# A nanobody against a Roseobacteraceae EAL domain-containing protein

The starting design was a nanobody whose CDR1 and CDR2 lay on the target's strands, while CDR3 reached from those strands toward a neighbouring helix. All structures and outcomes here were computed, and none was tested experimentally.

Target: MEGYELLHENSYDYCLCNTLRVEVSQAEEALGAILYAISRNPSGFKVVVEPNIYLAKISERPQEGLPLFRIFFRLHEEKKRVDLLYVDHG

Starting nanobody: EVQLVESGGGLVQTGGSLRLSCTASGSISRFLIIGWYRQVPGTQYELVAGIFIDDSTTYEDSVKGRFTISRDNAKNTLYLQMNSLKPEDTGMYYCAGKLITEGESSWGQGTQVTVSS

Numbering runs sequentially along each chain, without an antibody scheme. Nanobody Leu32, Ile33 and Phe52 covered a patch formed by target Phe72, Leu85 and Tyr86. Each new design was built on the incumbent, the best so far, and compared with it.

## G103I

Gly103 in CDR3 made a backbone hydrogen bond to target Glu9. G103I pushed predicted binding downward, and the incumbent stayed. No reliable pose emerged; a side chain branching so near the backbone may have suited this loop poorly.

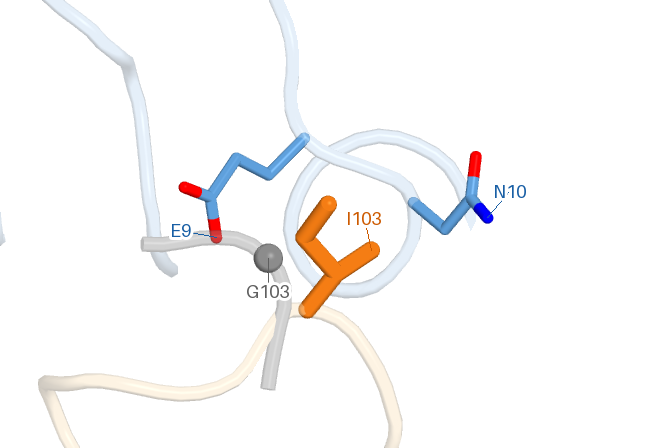
G103I near target Glu9 and Asn10, with the old side chain gray, the new one orange and target residues blue. In every panel, a dashed line is a polar contact in that particular model; the description keeps to bonds found in a majority of the models.

## K98H and I100Q

In CDR3, Lys98 formed a salt bridge with target Glu9, and Ile100 made a backbone hydrogen bond to target Arg74. With both changes, the model gave looser binding, and neither was kept. The pose became uncertain. Histidine, short and mostly neutral, probably replaced lysine poorly, though glutamine could also have contributed.

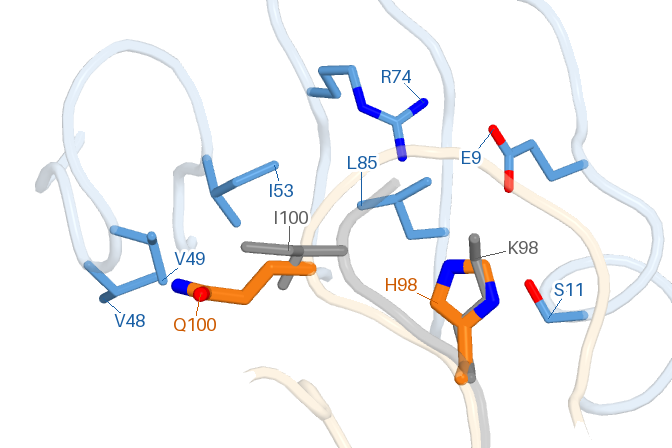
K98H and I100Q overlaid on the incumbent's pose, near target Glu9, Ser11, Ile53 and Arg74.

## G103P

Gly103 still had only its hydrogen bond to target Glu9. The G103P variant's predicted interaction gained strength, making it the incumbent. The pose shifted: proline packed against Glu9 and formed backbone-to-backbone hydrogen bonds with target Asn10 and Ser11. Lys98 and Glu104 gained hydrogen bonds, while Tyr45 and Ser56 lost theirs. Proline plausibly favored a loop shape suited to this backbone pairing.

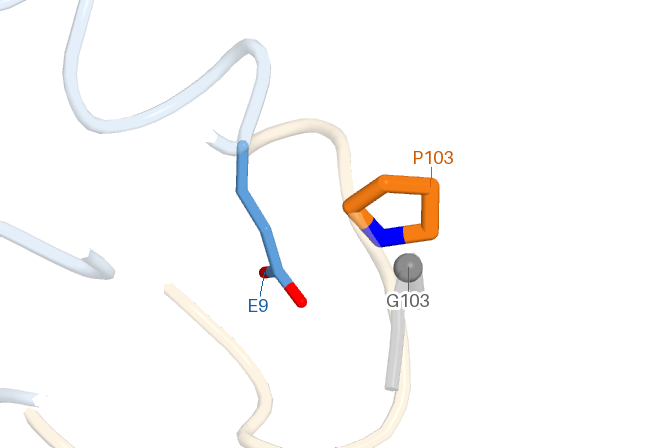
G103P beside target Glu9.

## E104Y

Glu104 in CDR3 touched and hydrogen-bonded to target Asn10. E104Y left predicted binding about level and was dropped. Tyrosine kept both contacts, suggesting that the negative charge was dispensable.

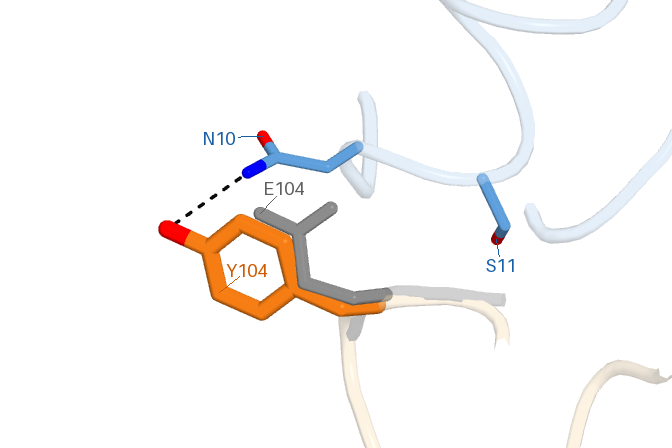
E104Y beside target Asn10 and Ser11.

## K98R and S105Q

Lys98 now engaged target Glu9, Ser11 and Leu85, while Ser105 in CDR3 only grazed Ser11. Introducing the pair gave much looser predicted binding, so the incumbent stood. No dependable pose remained. Arginine preserved the charge, but its broader tip may not have fitted; glutamine's share was unresolved.

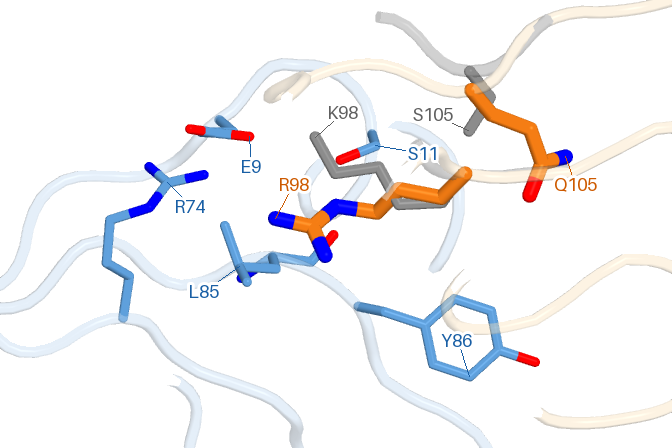
K98R and S105Q overlaid on the incumbent's pose, near target Glu9, Ser11 and Leu85.

## S105L

Ser105 sat at the fringe of target Ser11. The S105L variant made a stronger modelled interaction and became the incumbent. Leucine packed against Ser11 and Tyr14 on the target helix, probably burying surface that serine was too small to cover.

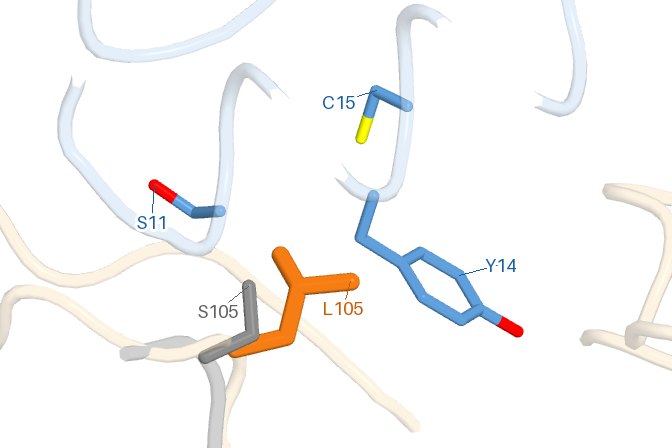
S105L beside target Ser11, Tyr14 and Cys15.

## I53V

The nanobody's Ile53, in CDR2, skimmed target Val49. I53V hardly moved predicted binding and was set aside. Valine packed on Val49, but either hydrophobic residue apparently served.

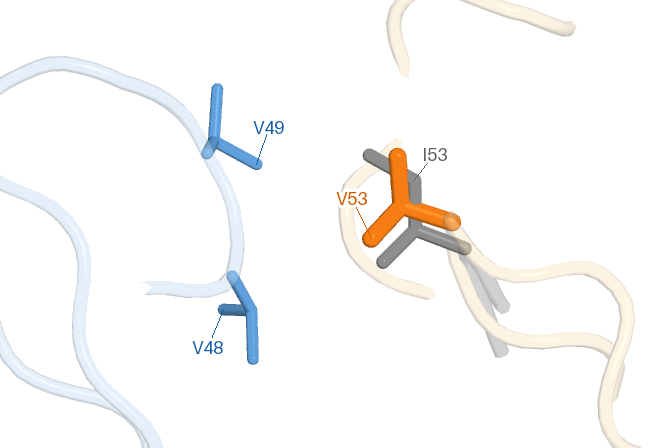
Nanobody I53V beside target Val48 and Val49.

## T58S and P103F

Thr58 in CDR2 lightly touched target Arg70, Asp88 and Gly90; Pro103 paired with the target backbone. With these changes, computed binding held steady, and neither was retained. Serine remained peripheral. Phenylalanine packed on target Glu9 and Asn10 and preserved the pairing, which therefore seemed not to require proline.

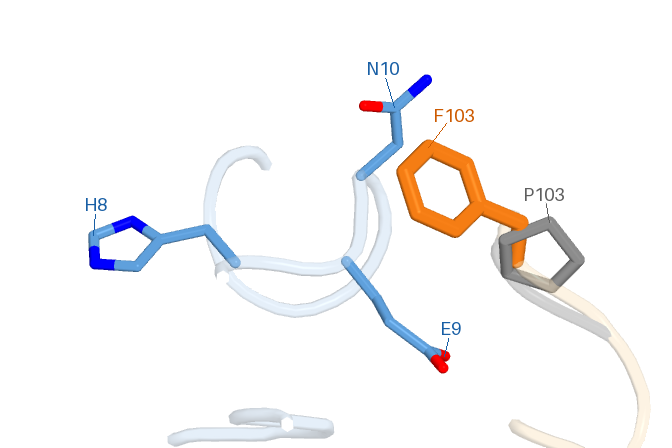
P103F beside target His8, Glu9 and Asn10.

## F52G and P103H

Phe52 in CDR2 rested on target Arg70 and Phe72, and Pro103 on target Glu9. The variant's predicted interaction roughly matched the incumbent's, which stayed. Glycine gave up the packing, while histidine kept the backbone pairing and hydrogen-bonded to Glu9. That bond and new contacts from Leu47, Ser56 and Thr58 may have offset the lost ring.

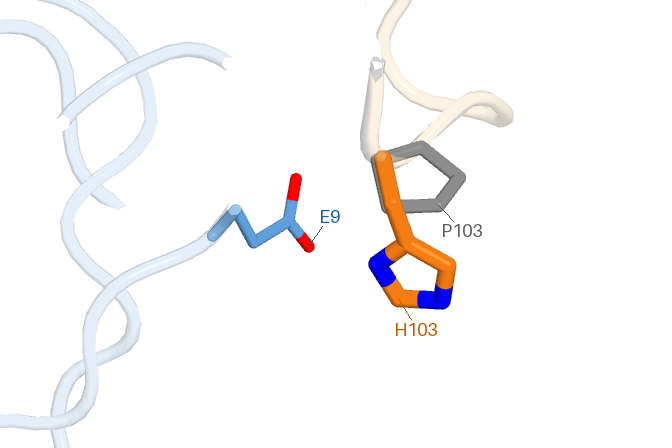
P103H beside target Glu9.

## I33V

Ile33 in CDR1 packed against target Tyr86. I33V pushed predicted binding neither way and was not adopted. Valine held the same contact, so the extra methyl group seemed unimportant.

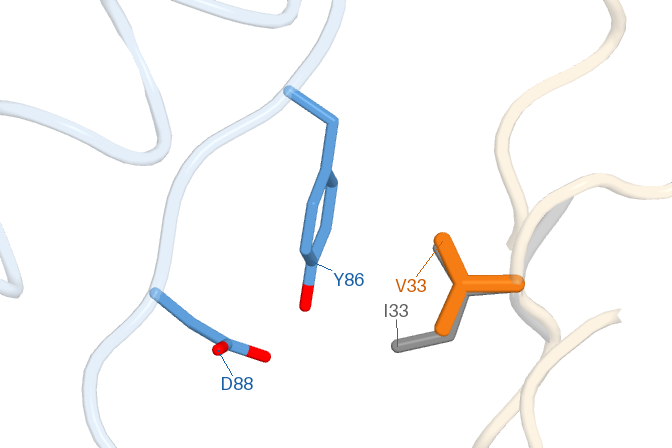
I33V beside target Tyr86 and Asp88.

## K98G

Lys98 bridged to target Glu9, hydrogen-bonded to target Ser11 and lay against target Leu85. With glycine there, modelled binding was far looser, and lysine stayed. The nanobody could not be placed reliably. This single change showed the side chain's importance, probably for both its charge and its packing.

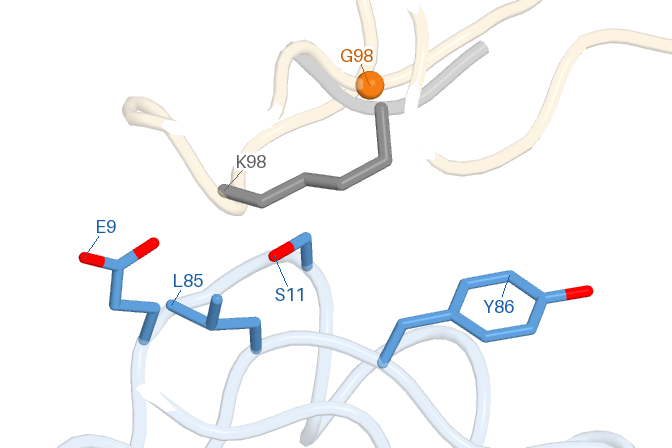
K98G overlaid on the incumbent's pose, near target Glu9, Ser11 and Leu85.

## I33V, I100L and P103R

Ile33 touched target Tyr86, Ile100 lay on target Val49 and Ile53, and Pro103 paired with target Asn10 and Ser11. The variant's predicted interaction gained strength, and all three changes entered the incumbent. Valine kept Tyr86, leucine kept target Ile53, and arginine preserved the pairing while packing on target Glu9, whose charge it may have complemented. Framework Gln44 also reached target Cys17 and Asn18. I33V alone had been neutral, but no single change could be credited.

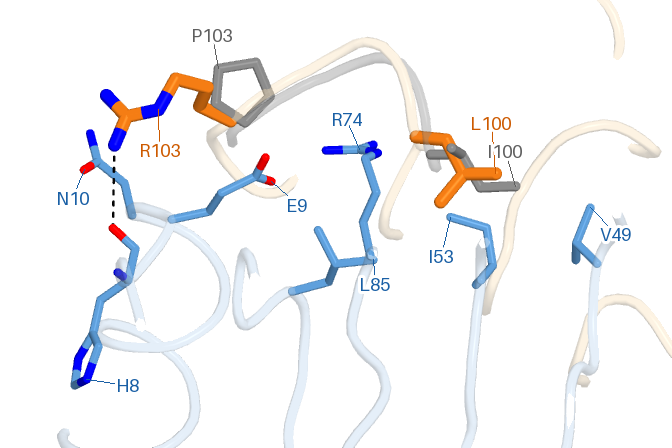
P103R and I100L near target Glu9, Asn10, Ile53 and Arg74.

## L100K

Leu100 packed on target Ile53 and made a backbone hydrogen bond to target Arg74. L100K lowered predicted binding and was discarded. Both contacts survived, so they did not explain the decline. A positive charge may have been unwelcome between a hydrophobic residue and an arginine.

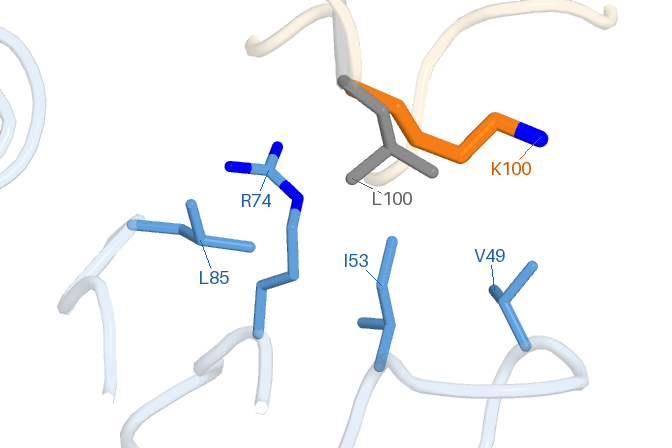
L100K beside target Val49, Ile53, Arg74 and Leu85.

## T58V, R103G and L105P

Thr58 hydrogen-bonded to target Arg70, Arg103 paired with the target backbone, and Leu105 covered target Ser11, Tyr14 and Cys15. Together the changes gave far looser computed binding, and none was kept. No trustworthy pose resulted. Losing a hydroxyl, loosening the loop or replacing leucine's helix packing could each have contributed.

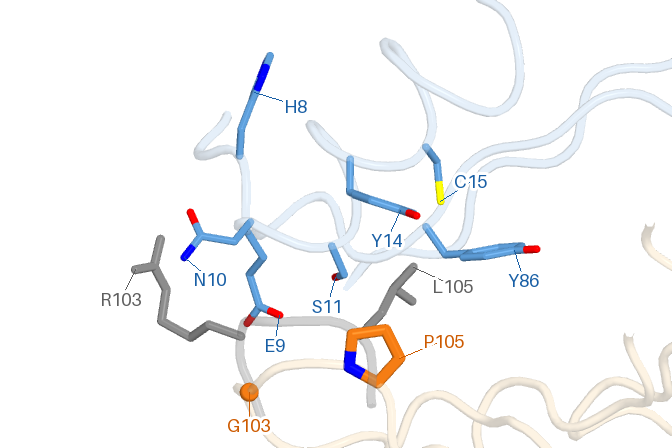
L105P and R103G overlaid near target Glu9, Asn10, Ser11 and Tyr14.

## F52I and E102S

Phe52 packed on target Arg70 and Phe72, while Glu102 in CDR3 only brushed target Glu9. The modelled interaction strengthened, and this design became the incumbent. Isoleucine kept Phe72, which nanobody Val33 now also reached, and serine still made little contact. Closer hydrophobic packing or removal of a negative charge near Glu9 might explain the gain; the two were not separated.

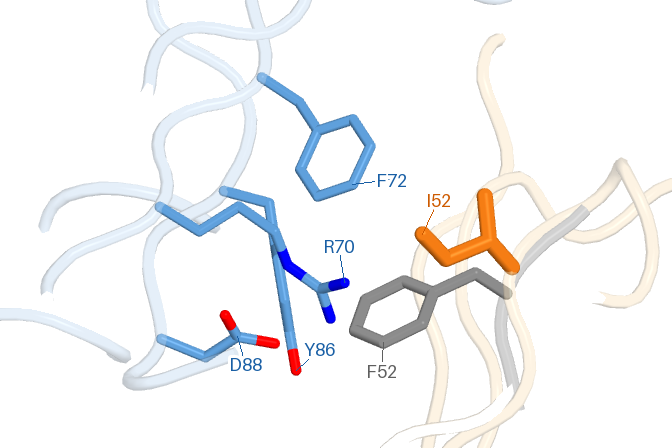
F52I beside target Arg70, Phe72, Tyr86 and Asp88.

## L32S, K98L and R103N

Leu32 in CDR1 packed on target Ile53 and Phe72, Lys98 held its salt bridge to target Glu9, and Arg103 bonded to the backbone of target His8, Asn10 and Ser11. The three changes drove predicted binding sharply downward, leaving the incumbent in place. The pose was unresolved. Losing Lys98 was a likely cause, given K98G, though the other changes may have added to it.

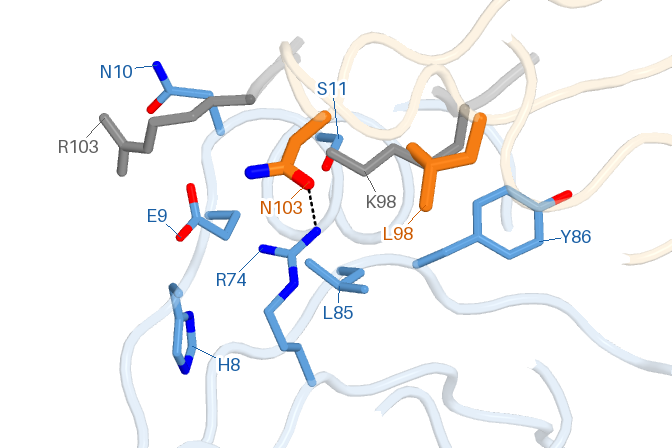
R103N and K98L overlaid on the incumbent's pose, near target His8, Glu9, Ser11 and Leu85.

## The final design

The best design carried I33V, F52I, I100L, E102S, G103R and S105L. Its predicted binding was far better than the start's, with a confidently modelled interface.

Final nanobody: EVQLVESGGGLVQTGGSLRLSCTASGSISRFLVIGWYRQVPGTQYELVAGIIIDDSTTYEDSVKGRFTISRDNAKNTLYLQMNSLKPEDTGMYYCAGKLLTSRELSWGQGTQVTVSS

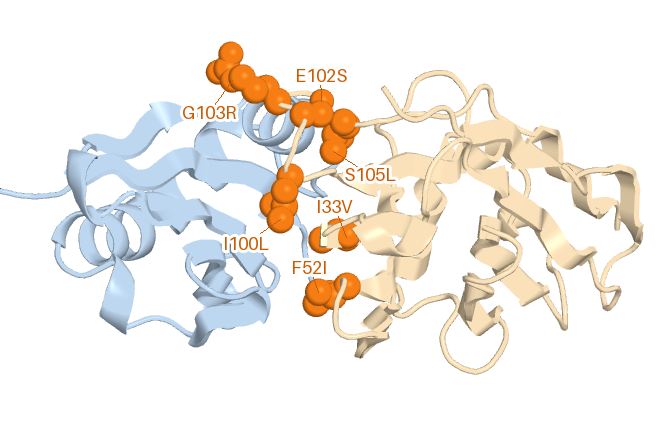
The final complex, with the target pale blue, the nanobody pale orange and side chains differing from the start as orange spheres.

## What the target wants

The predictions favored a CDR3 anchored by Lys98 against target Glu9 and Ser11, with position 103 pairing backbone to backbone with target Asn10 and Ser11. Proline, phenylalanine, histidine and arginine all supported that pairing. Leu105 covered the target helix around Tyr14, and hydrophobic residues at nanobody positions 32, 33, 52, 53 and 100 covered target Val49, Ile53, Phe72 and Tyr86. Position 104 accepted glutamate or tyrosine as a hydrogen-bonding partner for target Asn10.

The predictions argued against lysine at 100, isoleucine at 103 in the starting loop and, above all, replacing Lys98: every design that did so lost its reliable pose.